Shaping a nanobody against a NosL family protein

How does a binder cover a surface that is both oily and charged? At this site on a NosL family protein, leucines, a valine and a tryptophan lie among acidic side chains, glutamines and an exposed loop backbone. Burying nonpolar groups is generally favorable, but polar groups that lose their water need new partners.

The target sequence is: MLTRRRLLIGLGVASLISVTGCGRRDESDLSCSPSPIDSGHDCAVCGMFVSHHPGPKGQVCLRHNRGQLNFCSTRDLFAWLLQPEASAQVAAVYVHDMAKTDWASPSDSAFIDAKSAYFVVGHGRTGAMGATLAPFGQLADAEAFVAEHGGRVLSYSDIDLDTLQNL

The binder is a nanobody of 118 residues, which starts as: EVQLVESGGGLVQPGRSLTLSCAASGFIVSLFSTGWYRQAPGKQRELVAAIHWDSTKYADSVKGRFTISRDNAKNSIYLQMNSLRPEDTALYYCARRDPFEPSKSSVWGQGTQVTVSS

Structure prediction before any mutation:
Amino acid sequence: MLTRRRLLIGLGVASLISVTGCGRRDESDLSCSPSPIDSGHDCAVCGMFVSHHPGPKGQVCLRHNRGQLNFCSTRDLFAWLLQPEASAQVAAVYVHDMAKTDWASPSDSAFIDAKSAYFVVGHGRTGAMGATLAPFGQLADAEAFVAEHGGRVLSYSDIDLDTLQNL
Amino acid sequence: EVQLVESGGGLVQPGRSLTLSCAASGFIVSLFSTGWYRQAPGKQRELVAAIHWDSTKYADSVKGRFTISRDNAKNSIYLQMNSLRPEDTALYYCARRDPFEPSKSSVWGQGTQVTVSS
Repeated sequence: MLTRRRLLIGLGVASLISVTGCGRRDESDLSCSPSPIDSGHDCAVCGMFVSHHPGPKGQVCLRHNRGQLNFCSTRDLFAWLLQPEASAQVAAVYVHDMAKTDWASPSDSAFIDAKSAYFVVGHGRTGAMGATLAPFGQLADAEAFVAEHGGRVLSYSDIDLDTLQNL
Repeated sequence: EVQLVESGGGLVQPGRSLTLSCAASGFIVSLFSTGWYRQAPGKQRELVAAIHWDSTKYADSVKGRFTISRDNAKNSIYLQMNSLRPEDTALYYCARRDPFEPSKSSVWGQGTQVTVSS
């Protein structure tokens, strides 16, 4: 019993400690990237065709290569993300950076990581579900939007049930 | 785990009213598109009423007679059914959209029977 442990210690098994720390993501999430939303894609929450409506869109890359969910608005995106069932299934979250695209017909090339975006709430512009959150990659762009359209800036982690109900 | 439990069905005479209730657990009702569906014997399941944010939608056959509502504190939705007719006889289901189903199907409760007969 002690012989194995003594042999391991005596052989300098410490030199076998990998210095290459394994921060590897789950292999099923390796291919997560934004993907185009075509005219046939519907909203995971409400079922409307996503690309037929103005305002910023959302997309979720699901864990274990289960594909993407598309959202007609950031309001519906966060409505799903706040559900108890969502957290275990999400590998990545994307939103349109509205400084880089048009409000009436957003380009999917403007998708950015939602977790590092700034969100304007309580502003005067409307999306597919009426009142919505306007995402930006840069704080300065979010502040410029507030100066023009009103509202206030939140981070991804600040968005809660009360935020969505009182837009 | 997402669950929906319907109640309030029964046998009623034509022209009378019923209120159906749906208690939801495992998800936040106010943040999802939810609604009532019904299935009469030998027929396809059909939408009766839906609610999402501040919007409501009704089947033409029930407009003006039925009202969907939501109580966020109780995590519940309701269907007020007035001026009931024999053709409203059906099994009524509370449902939420299931984004993972290929055919846009819903997460369903077990249903509550409404029977309208004289």

All structures and binding effects here are computed estimates that have not been tested by experiment. Numbering is sequential along each chain and follows no antibody scheme.

The starting model uses all three binding loops. In CDR1, the binder's Leu31 rests on target Ala79, Leu82 and Leu161, and its Phe32 on target Val45, Trp80 and Gln83. In CDR2, His52 and Trp53 hydrogen bond to target Asp76. In CDR3, Arg96 and Arg97 form salt bridges with target Glu85 and Asp42, respectively. Each trial mutates the working design, meaning the best so far, and is compared with it.

Does P99Y/F100T raise predicted binding? No, it lowers it sharply. In CDR3, Pro99 lies against target Ala44 and Leu69, while its replacement spreads along the target loop from Ala44 to Gly47 and forms a backbone hydrogen bond with Ala44. Next door, Phe100 reaches target Leu62, Leu69, Trp80 and Gln89, of which the small threonine keeps only Leu69. The binder's Arg97 also loses its salt bridge. These losses probably outweigh the new loop contacts, although the two mutations cannot be judged separately.

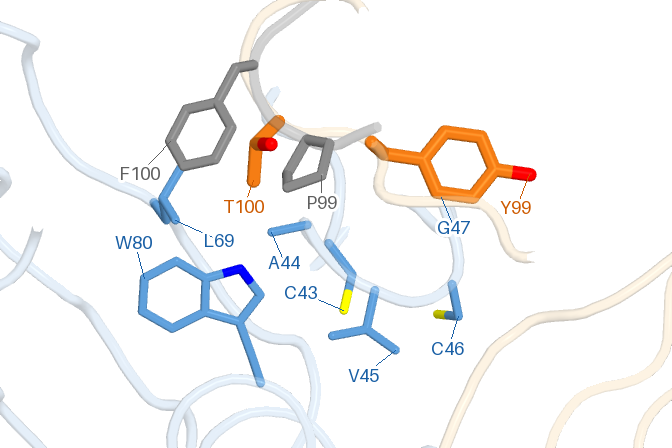
P99Y/F100T near target Ala44, Val45, Leu69 and Trp80, with old side chains gray, new ones orange and target residues blue. Only one of the repeated predictions is pictured each time, with dashes for its possible hydrogen bonds; the text goes by what most predictions agree on, which may be fewer bonds.

Would swapping the working design for the D54L/E101D variant be an improvement? No, it is predicted to be a large setback. Neither Asp54 in CDR2 nor Glu101 in CDR3 has a steady contact with the target, and the variant cannot be placed on the target reliably. The contacts therefore leave this result unexplained.

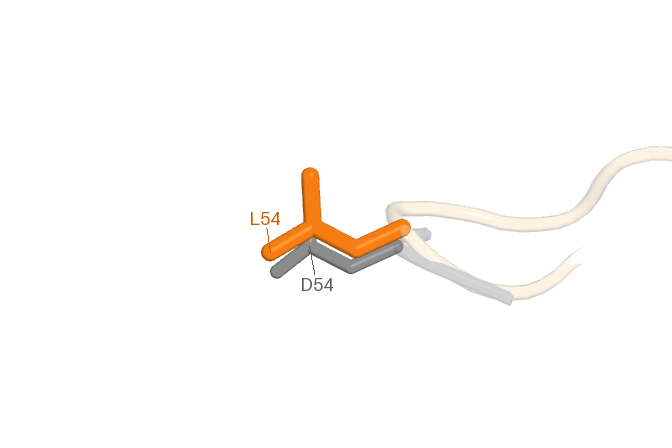
D54L, with the variant laid onto the earlier design's pose and no target residue close enough to draw.

What is the expected effect of F32Y/P99A? It is expected to diminish binding. Tyrosine adds a hydroxyl to the ring at binder position 32 and hydrogen bonds to target Gln83, but gives up Val45 and Trp80. The binder's Ala99 gains a backbone hydrogen bond to target Trp80 while losing proline's contacts with Ala44 and Leu69. Both positions trade nonpolar packing for a hydrogen bond, which may be a poor exchange where water could supply that bond anyway.

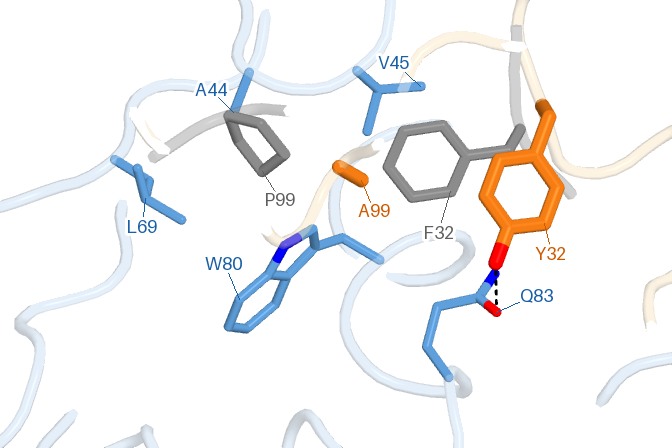
F32Y/P99A with target Ala44, Val45, Leu69, Trp80 and Gln83.

Does I28N make the binder stickier? No, it is predicted to be far less sticky. Ile28 in CDR1 hydrogen bonds through its backbone to target Gln83, whereas the polar asparagine only grazes target Gln165. Nearby, the binder's Leu31 comes away from target Ala79 and Leu82, and its Phe32 from Val45. The mutation seems to change how CDR1 sits, and new contacts from binder His52 and Pro99 do not make up for it.

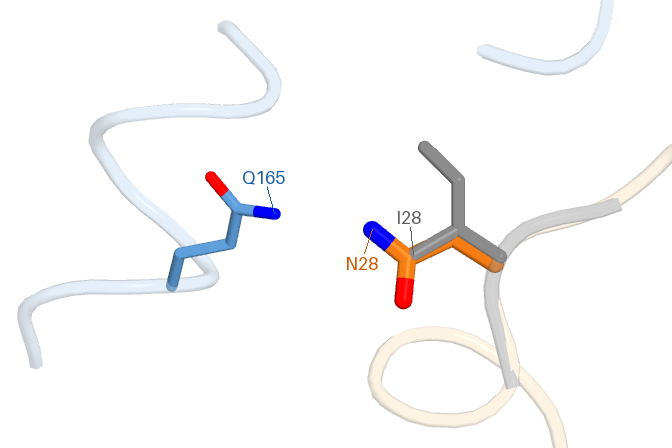
I28N with target Gln165, the old binder laid onto the new pose.

Does the D54L/S55L variant gain or lose affinity? It is predicted to lose a great deal. Two polar CDR2 residues with no lasting target contact become leucines, and no dependable binding arrangement emerges. Both variants containing D54L behave this way, so the aspartate may support the loop's shape, but it is never changed alone.

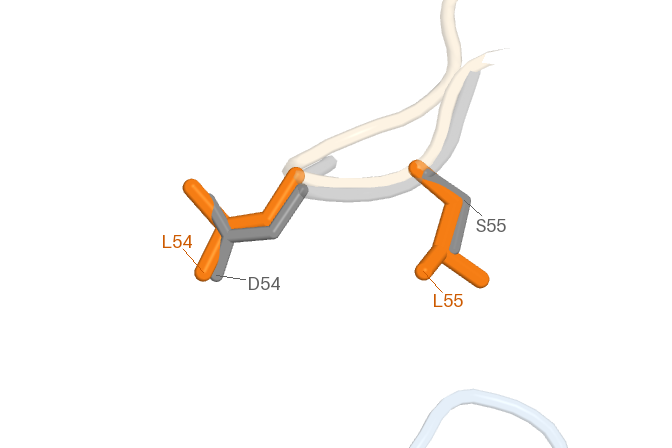
D54L/S55L, with the variant laid onto the earlier design's pose and no target residue near enough to show.

If I28N/F32L goes into the binder, is the complex more or less stable? It is predicted to be more stable, and this becomes the working design. The binder's Leu32 keeps target Val45 and Gln83 while letting go of Trp80, and Asn28 now retains the backbone hydrogen bond to Gln83. CDR3 adjusts too: Pro99 leaves target Ala44 and bonds through its backbone to Trp80. Since I28N alone does badly, F32L is what turns the result around, perhaps because a smaller, flexible side chain fits here more easily than a ring. Whether the asparagine adds anything remains open.

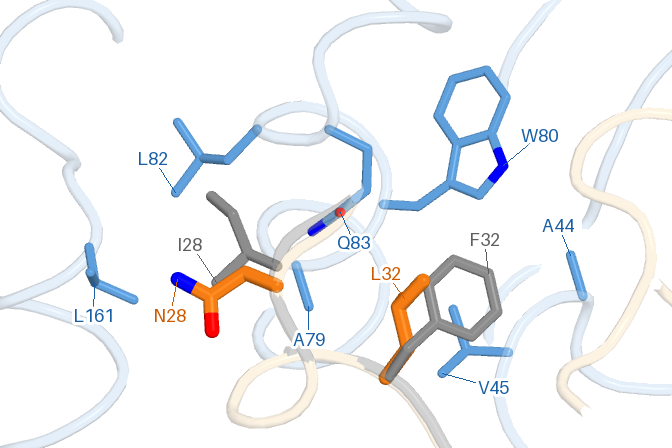
I28N/F32L among target residues including Val45, Ala79, Trp80 and Gln83.

Does L32F/S55L raise predicted binding? It does not; the drop is steep. The restored Phe32 in CDR1 touches target Gln83 but misses Val45, and the binder's Asn28 loses its hydrogen bond. In CDR2, Leu55 finds target Met129, where serine had no steady partner. That nonpolar pairing looks reasonable, so the returning ring is the likelier cause, though this trial alone cannot show it.

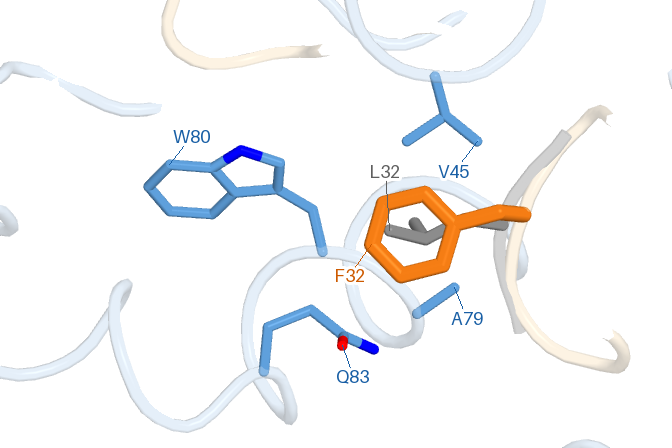
L32F with target Val45, Ala79, Trp80 and Gln83.

Would the P99L variant improve on the working design? Yes, it is a predicted improvement, and it is carried forward with I28N/F32L. At this stage the binder's Pro99 has a backbone hydrogen bond to target Trp80 and leans on Glu85. Leucine keeps both and adds packing against Trp80 and Gln83. Its longer side chain plausibly covers surface that proline's compact ring cannot reach, enough to offset the loss of binder Asn28's hydrogen bond and of Arg97's contact with target Val45.

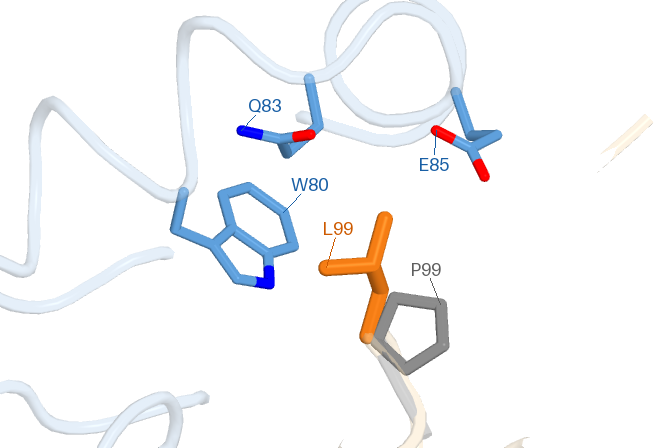
P99L with target Trp80, Gln83 and Glu85.

What should we expect from L32F alone? It is expected to diminish binding greatly. Leucine at this CDR1 position touches target Val45 and Gln83, but phenylalanine keeps only Gln83. In CDR3, Arg97 loses its salt bridge with target Asp42, and Leu99 shifts from target Glu85 to Val45. With no second mutation involved, the preference for leucine is clear, and the ring's bulk may be displacing the neighboring loop.

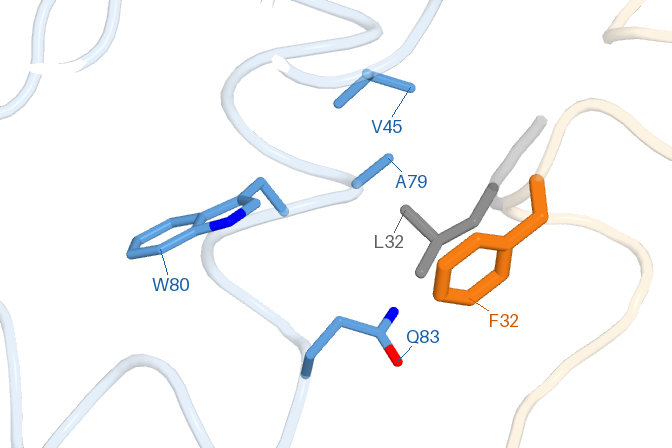
L32F beside target Val45, Ala79, Trp80 and Gln83.

Does L32Y make the binder stickier? No, the model makes it much less sticky. The binder's Tyr32 hydrogen bonds to target Gln83 but loses Val45, and its Arg97 again parts from target Asp42. Even a new salt bridge from binder Asp54 to target Arg75 does not compensate. Both aromatic replacements fare poorly, which suggests a problem of size or shape that a hydroxyl cannot fix.

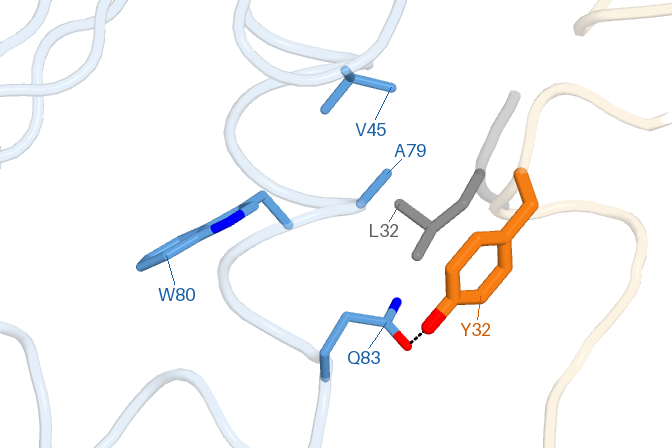
L32Y with target Val45, Ala79, Trp80 and Gln83.

Does the P102F variant gain or lose affinity? Its predicted affinity falls a long way. In the working design, Pro102 of CDR3 sits against target Ala44 and Leu69, whereas phenylalanine reaches to Leu62 and Arg66. The binder's Arg97 loses both its salt bridge to target Asp42 and its hydrogen bond to the Ala44 backbone, although Arg96 gains a bridge to target Glu85. Proline's rigidity may help hold CDR3 in the shape that Arg97 needs.

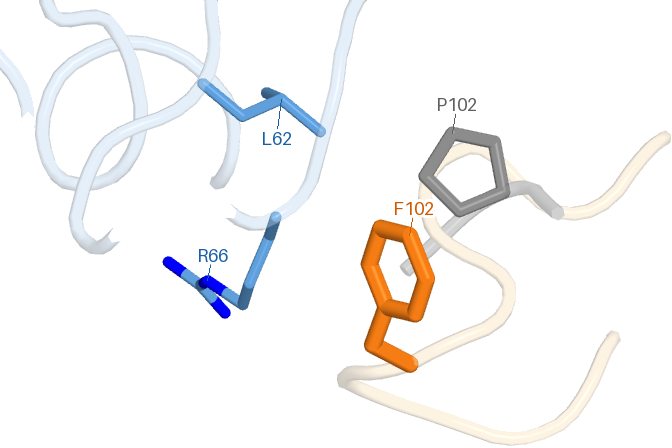
P102F with target Leu62 and Arg66, the old binder laid onto the new pose.

With R97S/F100I, is the complex more or less stable? It is computed to be far less stable. Serine has neither the length nor the charge of the binder's Arg97, and makes no steady target contact. Isoleucine at binder position 100 keeps target Leu62 and Gln89 but gives up the ring's contacts with Arg66, Trp80, Glu85 and Ala86. Either loss in CDR3 could matter, and their shares are unknown.

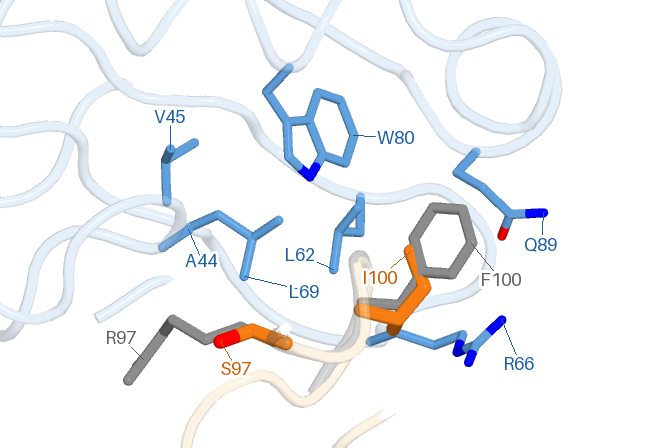
R97S/F100I among target residues including Ala44, Leu62, Trp80 and Gln89.

Does F27H/R97V raise predicted binding? No, it lowers it substantially. Phe27 in CDR1 only brushes target Gln83, while Arg97 in CDR3 holds target Asp42 and Ala44. The variant's position on the target is too uncertain for its contacts to be read. Valine cannot make a salt bridge, which makes it a reasonable suspect, but the histidine may contribute.

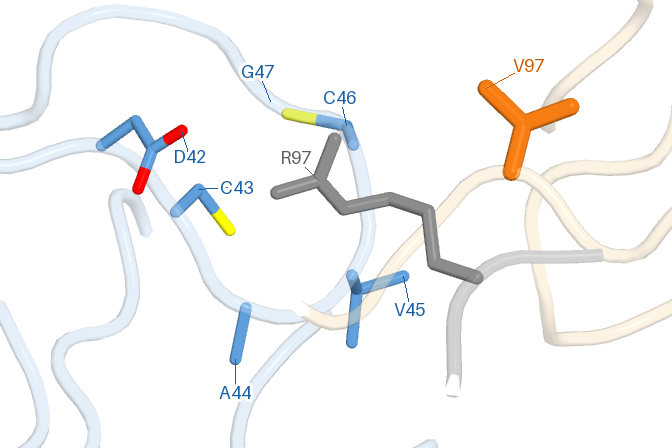
R97V with the target loop from Asp42 to Gly47, the variant laid onto the earlier design's pose.

Would switching to the R97Y/L99I variant be a step forward? No, the prediction is a major setback. The binder's Tyr97 lies against target Cys46 and Gly47 without replacing arginine's polar bonds. Its Ile99 keeps the hydrogen bond and packing with target Trp80 but loses Gln83 and Glu85, perhaps because isoleucine branches closer to the backbone. Bulk seems no substitute for charge at position 97, though the second mutation clouds that inference.

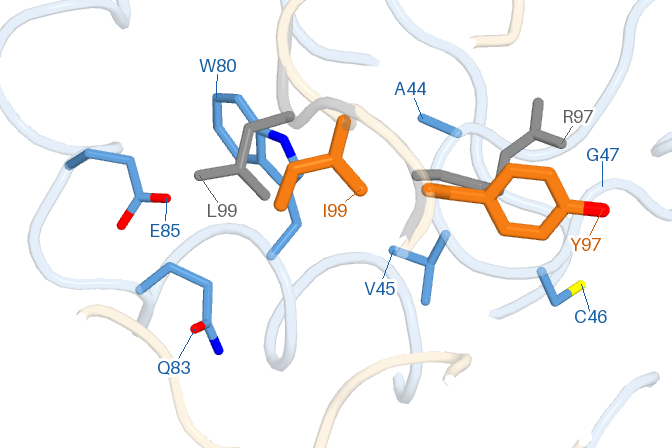
R97Y/L99I among target residues including Cys46, Gly47, Trp80, Gln83 and Glu85.

What is K57E/L99P expected to do? It is expected to weaken binding markedly. Position 57 in CDR2 has no steady target contact with either charge. Proline at binder position 99 holds on to target Trp80 but loses Gln83 and Glu85, while binder Phe100 and Pro102 lose target Leu62 and Ala44, respectively. This agrees with the earlier gain from P99L, although an effect of the charge reversal cannot be excluded.

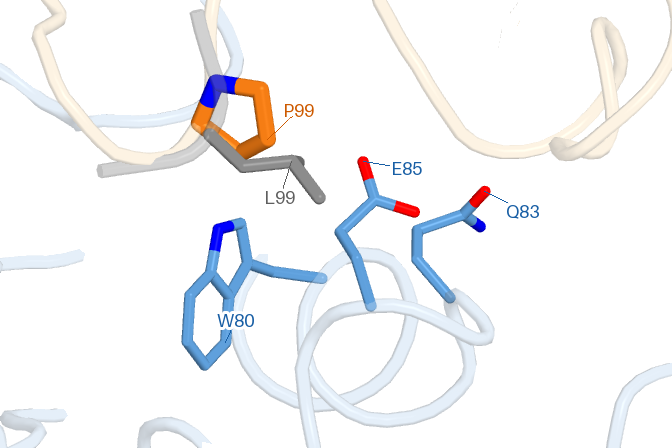
L99P with target Trp80, Gln83 and Glu85.

Does F27Y make the binder stickier? No, it is predicted to be about equally sticky, so the working design stays. Either ring at this CDR1 position only skims target Gln83, and the binder's Leu32 picks up a contact with target Ala79. The added hydroxyl probably remains in water at the edge of the interface.

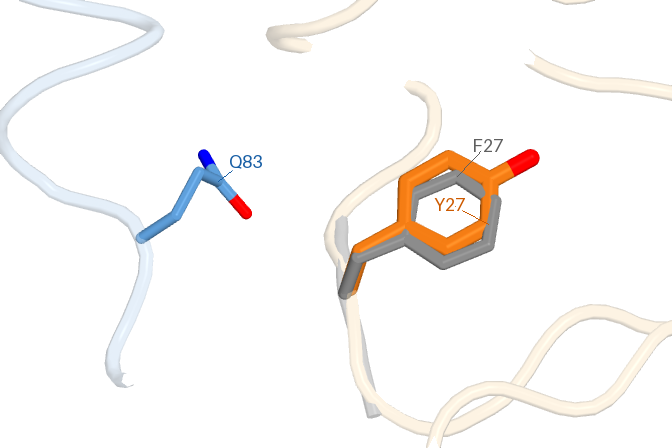
F27Y with target Gln83.

Does the S33T variant gain or lose affinity? Neither; predicted affinity is roughly conserved, and the mutation is not kept. Ser33 in CDR1 lightly touches target Val45 and Cys46, whereas threonine hydrogen bonds to the Val45 backbone. The binder's Arg96 also pairs with target Glu85. These polar contacts may only repay the cost of displacing water.

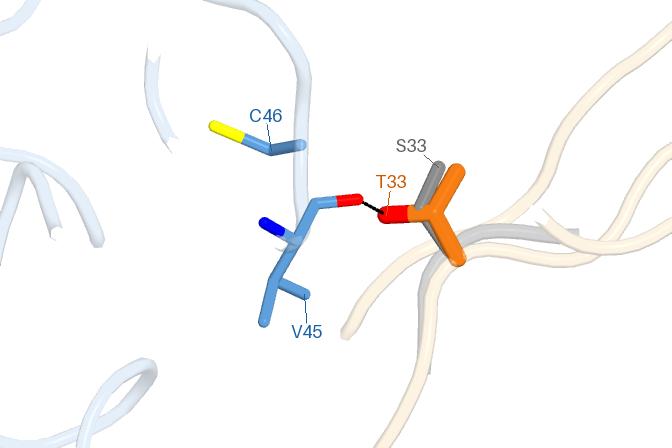
S33T with target Val45 and Cys46.

If V29A/S33N goes in, is the complex more or less stable? It is predicted to be more stable, and both CDR1 mutations are kept. Position 29 has no steady target contact before or after, while Asn33 settles against target Cys46 and hydrogen bonds to its backbone. The binder's Asn28 regains its bond to target Gln83, and binder Arg96 and framework Val2 both engage target Glu85. The amide may reach the target loop better than a short hydroxyl does, or alanine may let CDR1 settle differently; the trial does not separate them.

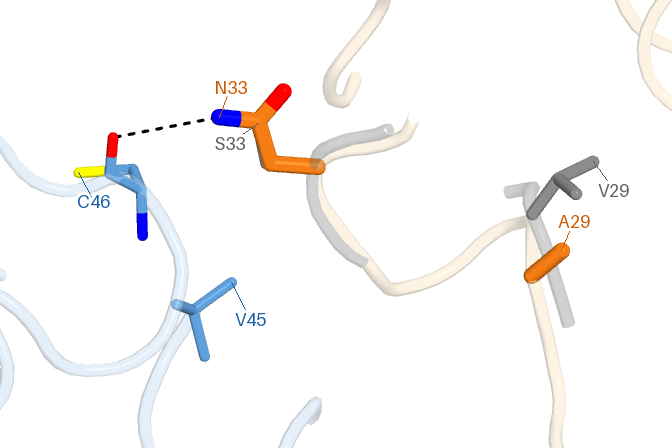
V29A/S33N with target Val45 and Cys46.

The best design overall carries I28N/V29A/F32L/S33N/P99L. It is predicted to bind far better than the start, and its interface is modeled with confidence.

Its sequence is: EVQLVESGGGLVQPGRSLTLSCAASGFNASLLNTGWYRQAPGKQRELVAAIHWDSTKYADSVKGRFTISRDNAKNSIYLQMNSLRPEDTALYYCARRDLFEPSKSSVWGQGTQVTVSS

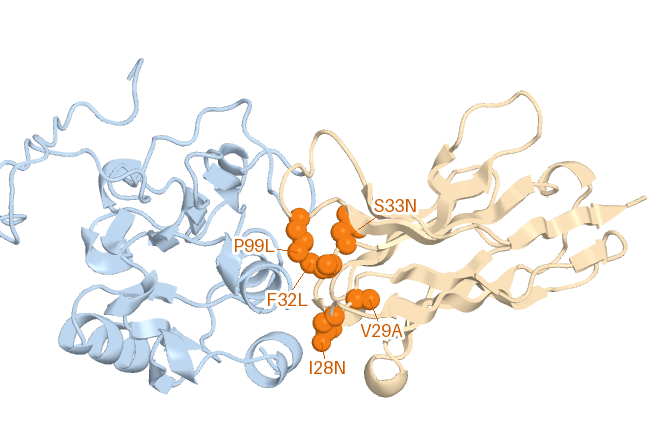
The whole final complex, with the target pale blue, the binder pale orange and side chains that differ from the start as orange spheres.

What, then, does this target want? In CDR1, the predictions favor aliphatic packing: Leu31 on target Ala79, Leu161 and Leu164, and Leu32 on target Val45 and Gln83. Hydrogen bonds surround these, from the binder's Asn28 backbone, Ser30 and Asn33 to target Gln83, Gln165 and the Cys46 backbone, respectively. Binder Asn28 is supported only alongside Leu32, and Asn33 only alongside Ala29. In CDR2, His52 and Trp53 bond to target Asp76, and the tryptophan covers target Arg75, Ala79, Met129 and Leu164, though neither position is varied.

In CDR3, the predictions favor a long, positive Arg97 for target Asp42 and the Ala44 backbone, leucine at 99 against target Trp80, Gln83 and Glu85, a broad Phe100 ring across target Leu62 and Trp80, and a compact Pro102. Binder Arg96 pairs with target Glu85, but that bridge does not rescue variants lacking the one from Arg97. The predictions argue against aromatic rings at binder positions 32 and 102 and, less firmly because the mutations come in pairs, against replacing Arg97, shrinking Phe100 or putting leucine at 54.